The starting design is a 67-residue minibinder of three helices that lays its second helix across a bacterial Imm33-like domain-containing protein, with the other two touching at the edges.

Target: MAFPASVIMAGKEQAAVGFEPSDHVCRRAGVLPSPVAPADKLGVSRQALSGEWPLNGVRLREDGTCGWYVWSGRTLSHDPDFFVPLHVEHLVEARPEVAPYLGLPPGWRFLLAPDHEDVWFDGSVLDGPNLV

Starting binder: MIDFKSMSFEELSDYMEKNIGSMSTREYRTVELLMVFHLAVFPLELEAEYGDNPEKFDQAYYEILAQ

The two are predicted to dock like this:
Amino acid sequence: MAFPASVIMAGKEQAAVGFEPSDHVCRRAGVLPSPVAPADKLGVSRQALSGEWPLNGVRLREDGTCGWYVWSGRTLSHDPDFFVPLHVEHLVEARPEVAPYLGLPPGWRFLLAPDHEDVWFDGSVLDGPNLV
Amino acid sequence: MIDFKSMSFEELSDYMEKNIGSMSTREYRTVELLMVFHLAVFPLELEAEYGDNPEKFDQAYYEILAQ
């Protein structure tokens, strides 16, 4: 059983732990988390599973998936199979670096590199391919 | 005044390639998002095909790992 993070006072122990994947990113962004579950479905590019950088993510508002689309590198190609369907747990297993960001609500995007982090809201995401 | 939303994926990709050296961050992010929208239709079609079949999702994962 996981314990809740405990409050640690000043000194050597500032905070017990930042082990909850989405809380510290959502806290910095000033938003309430929209949690994902391990069996939730998302779209992932094949290169994203191989350890390449940068990692990109965008969370669409969708029914039937958690809305995340994650890819790596700078190139998007018009392939029928560019995004493949996976469960969240498989993405996190292959790329644990994205886990803290997956709680960001629909409309949010991220760009990650080993020494760089961009996290931002983009209202155009909510306009999505499902709008006229 | 450029109407990126009316562009095909190929038109957006061509625009990106030709203008990458001069694009603002805002323009880059706009074009990138629209390209993603063209691609995102796929997981919805695969969701209709796969449904809640965990064996097909596991198979997709293992096929990617084998590459």

The binder's V36, L39 and A40 sit on an aromatic patch formed by target Y69, W71, F82 and F83, while its R29 and E32 form salt bridges with target D118 and R109. Each effect described comes from a model's assessment of a predicted interface, so structures and outcomes are computed, not measured.

The first design combines R29K, E32Q and P54S, and predicted affinity falls. K29 keeps the arginine's contacts and S54 only grazes target H87, but Q32 reduces the salt bridge with target R109 to a hydrogen bond, a plausible source of the loss. The starting sequence remains the template, the best design so far and the basis for the next.

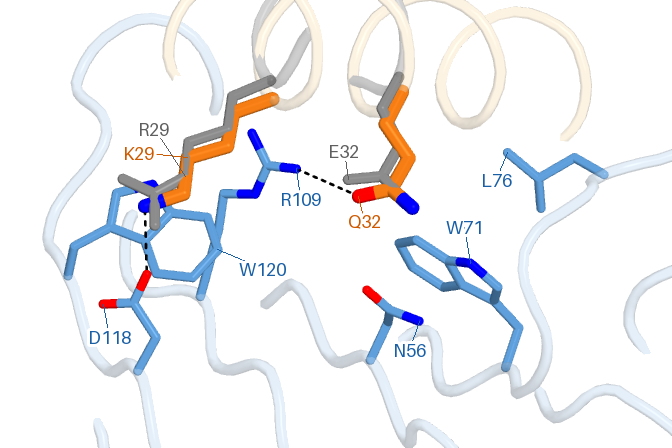
E32Q and R29K near target W71, R109, D118 and W120, with old side chains gray, new ones orange and target residues blue. Throughout, dashed lines are the polar contacts of just the one model drawn; only those that persist from model to model count as bonds in the text.

L33Y alone is predicted to weaken binding. The tyrosine still lies against target S124 and V125 and adds hydrogen bonds to S124, so the contacts do not explain the decline.

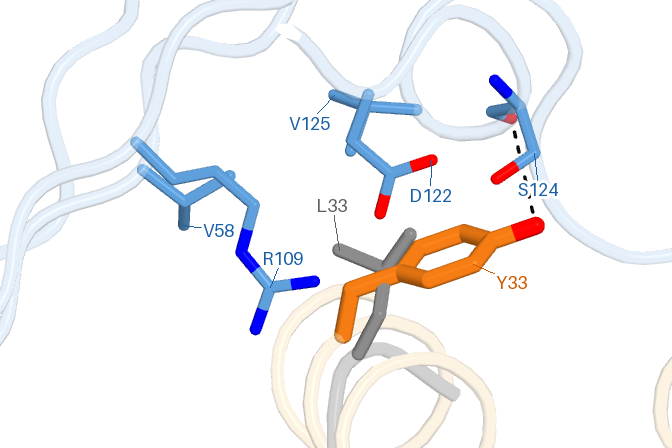
L33Y beside target S124 and V125.

With E47I, late in helix 2, computed binding goes up. The glutamate hardly reached target K41 and G64, whereas isoleucine settles against K41 and P85, probably because a nonpolar side chain suits the lysine's stem and the proline ring. Binder Y61 also gains contact with target E93. This becomes the template.

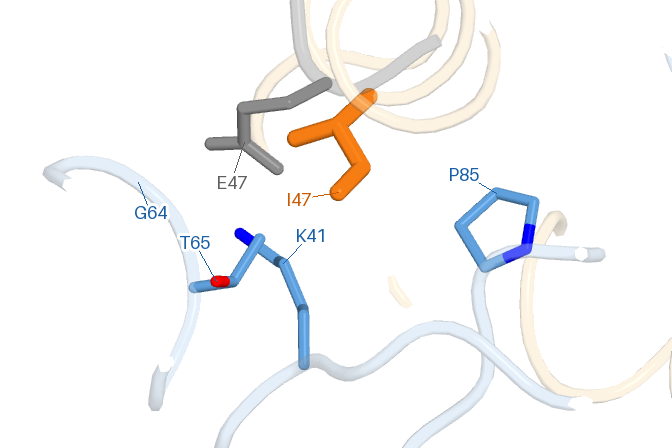
E47I among target K41, G64, T65 and P85.

F42L, F57Y and Y61F together are computed to be favorable. L42 still touches target P80, and in helix 3, Y57 retains target K41, P85, L86 and H87. F61 stays against target L49, L86, H90 and E93, giving up a hydrogen bond to E93. Such similar contacts offer no clear reason for the gain, and all three substitutions carry forward.

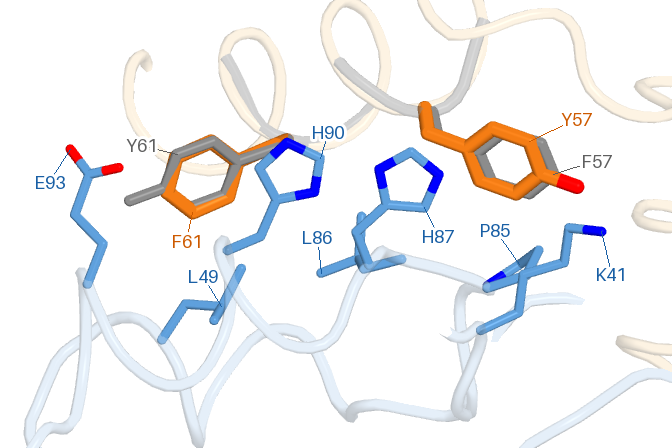
Y61F and F57Y against target K41, L49, P85, L86, H87, H90 and E93.

Next come L42F, P43H and L65I, and predicted affinity rises. The restored F42 spans target H78, D79 and P80. H43 keeps the proline's contacts with target F83 and P85, adds G43 and Y69, and hydrogen-bonds to the F83 backbone. I65 has no stable partner, where leucine had brushed target L49. The fuller fit along helix 2 may account for the gain, and the whole set enters the template.

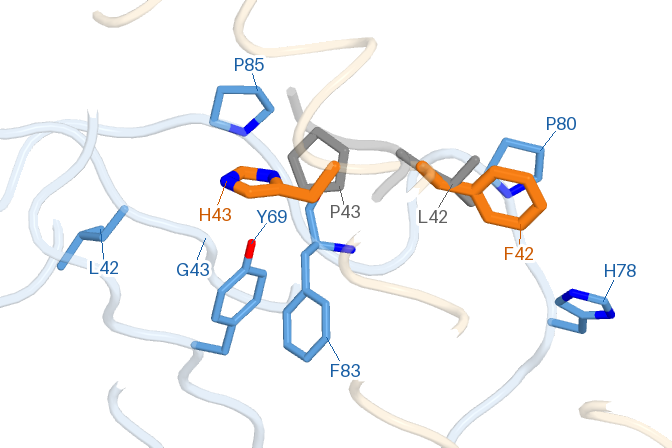
P43H and L42F with target G43, Y69, H78, P80, F83 and P85.

V36Y, F42I and F61N are predicted to weaken binding sharply. Y36 gains a hydrogen bond to target W71 but loses Y69 and F83, suggesting that it is too large for the valine's place. I42 holds only target P80, and N61 loses target L49 and E93, so the cost may be shared.

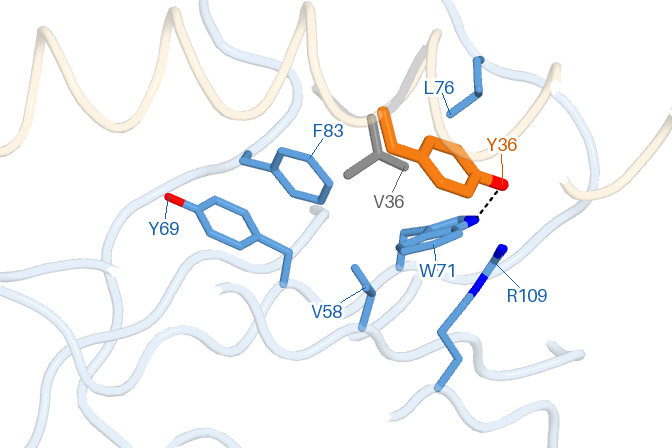
V36Y amid target Y69, W71, L76 and F83.

For F9Y, Y57M and F61M, computed binding goes down steeply. In helix 1, Y9 adds hydrogen bonds to the backbone of target L76 and S77. However, M57 retains only target P85, and M61 leaves target L49 and H90 for the surface Y57 had covered. Helix 3 appears to shift without its two rings.

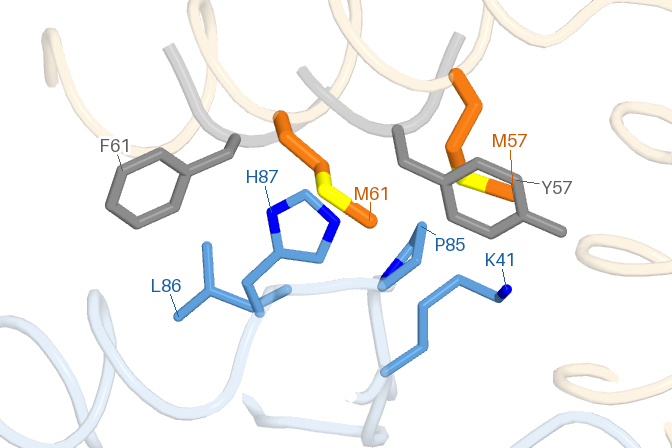
F61M and Y57M near target K41, P85, L86 and H87, with the old binder laid onto the new pose.

The combination of L44F, Y57R and F61L is expected to hurt considerably. F44 trades target E62 for L131 and V132, R57 finds no lasting contact, and L61 touches only target P85. Binder H43 also loses its backbone hydrogen bond to the target. Arginine may be unwelcome near the positive charge of target K41.

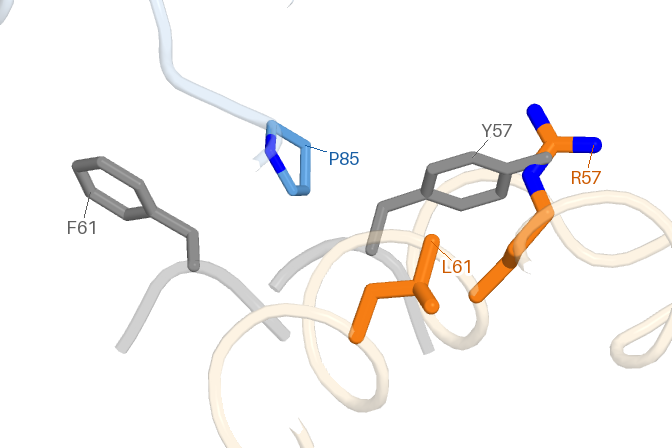
Y57R and F61L with target P85, the old binder superimposed on the new pose.

F37K, F42Y and Y57I are computed to be unfavorable. F37 had covered target L60, V125, G128 and P129; lysine keeps only V125 of these, while hydrogen-bonding to nearby target backbone. Those bonds may not repay the lost nonpolar burial. Meanwhile Y42 hydrogen-bonds to target H78 but loses D79, and I57 keeps the tyrosine's partners.

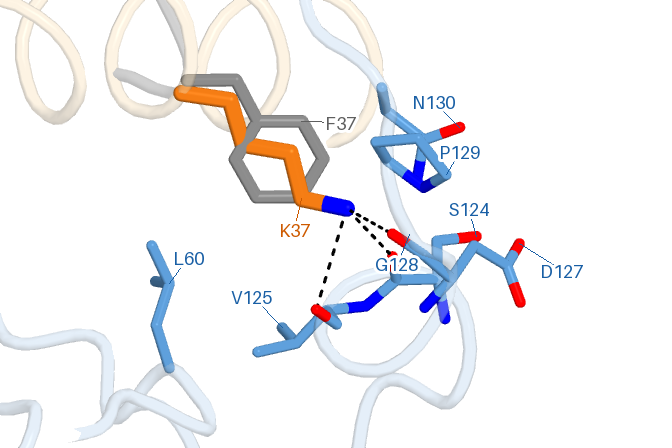
F37K beside target L60, S124, V125, D127 and P129.

L44Y leaves predicted affinity essentially unchanged. Leucine already touches target E62, and tyrosine adds a hydrogen bond to it and contact with target P129, perhaps merely replacing interactions with water. The template keeps L44.

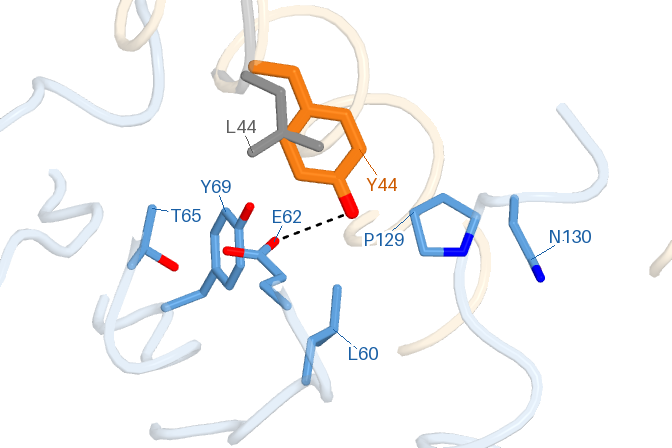
L44Y near target E62 and P129.

Predicted affinity falls with H43F, Y57I and F61Y. F43 touches more of the target but cannot hydrogen-bond to its F83 backbone. I57 keeps the same neighbors, while Y61 bonds to target E93 and loses L49. The binder's loop residues G51 and D52 also release target K41, leaving several possible causes.

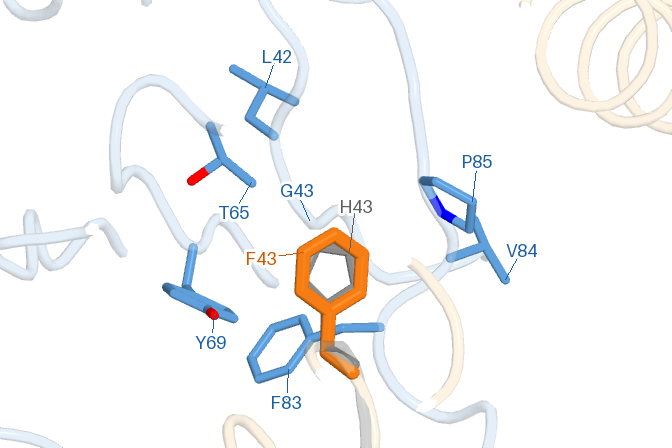
H43F against target L42, G43, Y69, F83, V84 and P85.

On its own, H43I is expected to hurt binding. Isoleucine preserves the histidine's packing and adds target V84, but the hydrogen bond to target F83 disappears, and binder F42 and L46 lose contacts along the target's H78 to D81 loop. This suggests that histidine supplies a polar anchor that hydrophobic bulk does not replace.

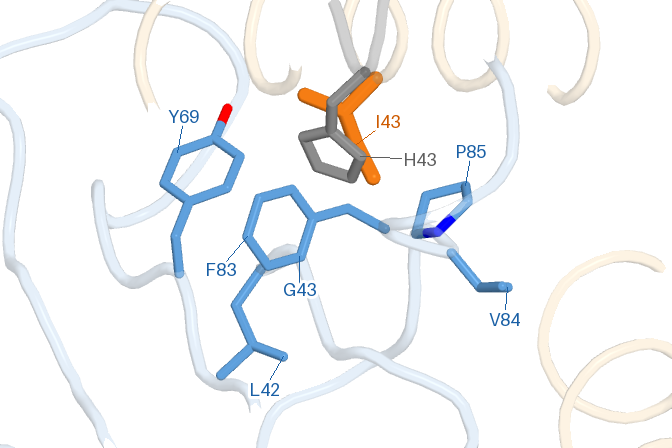
H43I with target G43, Y69, F83, V84 and P85.

F61Y by itself makes no real difference to computed binding. Both rings contact target L49, L86, H90 and E93, and the hydroxyl's bond to E93 brings no evident advantage. The ring seems to be what counts, and F61 stays.

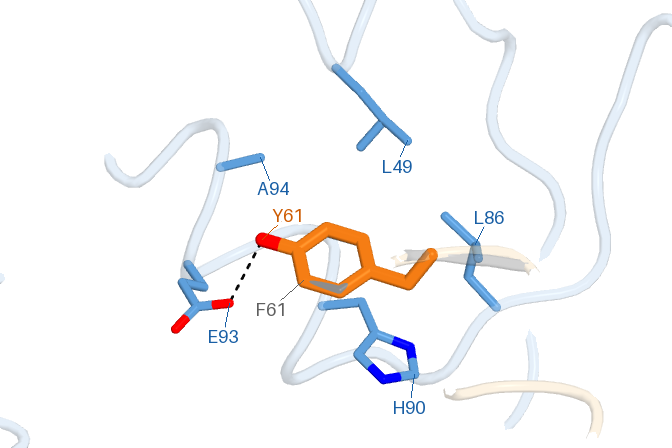
F61Y among target L49, L86, H90 and E93.

D52G, in the loop before helix 3, is computed to be about neutral. Glycine gives up the salt bridge with target K41 and scarcely touches it, so that charge pair looks dispensable. The template is unchanged.

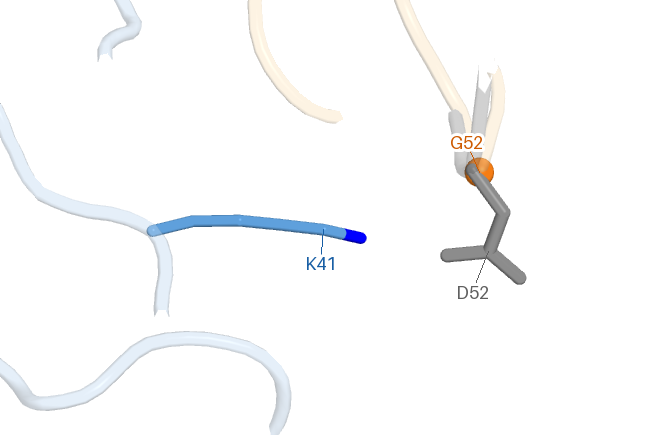
D52G next to target K41.

Together, R29I, H43F and Y57D are predicted to weaken binding. I29 keeps its backbone hydrogen bond to target R109 and contact with W120, but loses the D118 salt bridge. F43 again lacks the histidine's hydrogen bond. D57 pairs with target K41 while abandoning P85, L86 and H87, probably a poor exchange, although any of the three could contribute.

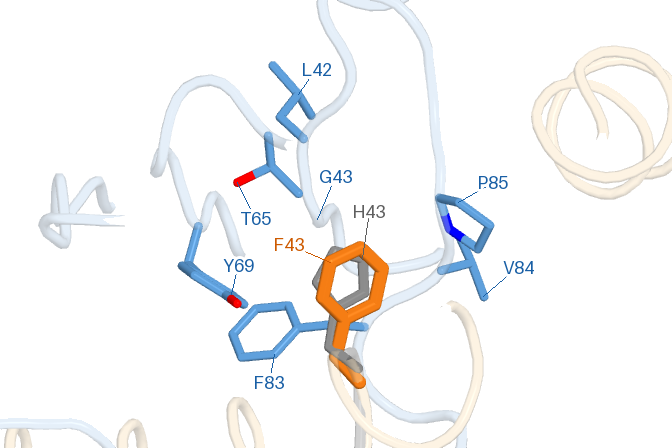
H43F surrounded by target G43, Y69, F83 and P85.

With F9I, E32F and L33R, predicted affinity falls a long way. I9 loses target L76 and S77, F32 replaces the salt bridge to target R109 with packing, and R33 loses target V125. Binder R29 also exchanges its bonds to target R109 and D118 for a salt bridge with D122, so disruption of this polar network is a likely factor.

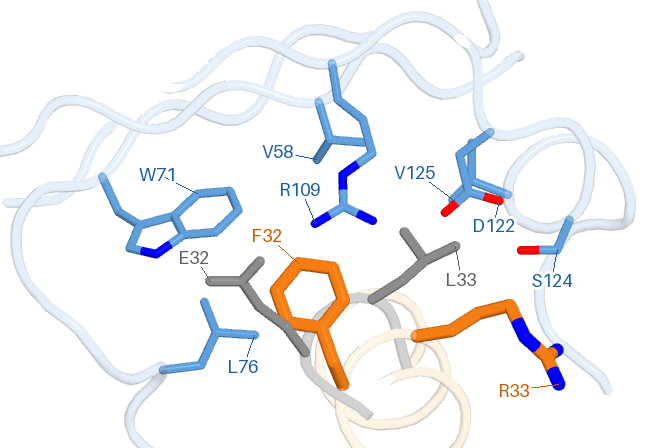
E32F and L33R near target W71, L76, R109, S124 and V125.

L33F, Y57E and F61L are computed to be strongly unfavorable. F33 reaches target V58 and L60, but its binder neighbor F37 loses target V125 and G128, possibly through crowding. E57 forms a salt bridge with target K41 while losing L86 and H87, and L61 keeps only target L86 and H90. Again, a charge pair seems not to make up for lost ring contacts.

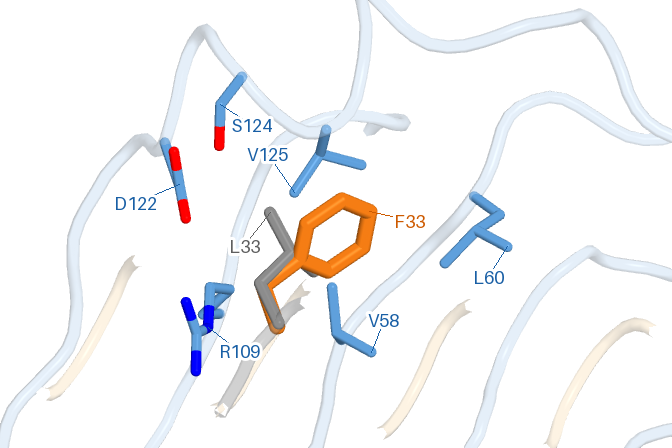
L33F beside target V58, L60 and V125.

The best design overall is the fifth, with predicted binding far stronger than at the start. It carries P43H, E47I, F57Y, Y61F and L65I, with position 42 back at its original phenylalanine.

Final binder: MIDFKSMSFEELSDYMEKNIGSMSTREYRTVELLMVFHLAVFHLELIAEYGDNPEKYDQAFYEIIAQ

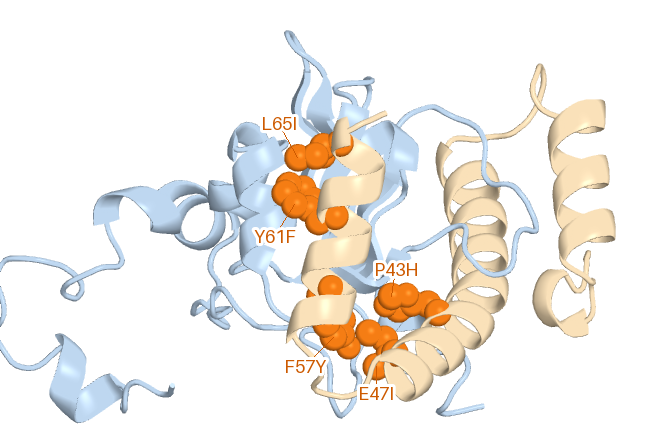
The whole final complex, with the target pale blue, the binder pale orange and side chains that differ from the start as orange spheres.

Against this target, the predictions favor a largely nonpolar face on helix 2: compact V36 and L39 on the aromatic patch, flanked by L33, F37 and F42. The clearest single-substitution evidence supports leucine over tyrosine at 33, isoleucine over glutamate at 47 against target K41 and P85, and histidine over isoleucine at 43, where it can bond to the target's F83 backbone. Evidence from combined substitutions favors keeping binder R29 and E32 opposite target D118 and R109, and aromatic rings at 57 and 61 over the surface around target L86, with phenylalanine or tyrosine serving equally at 61.

The models disfavor designs that put a bulky residue at 36, place a charge at 33, 37 or 57, or remove both helix 3 rings, though these changes were only tried alongside others. Extra hydrogen bonds from tyrosines at 33, 44 or 61 bring no predicted gain, so well-fitted packing and the existing polar anchors take priority.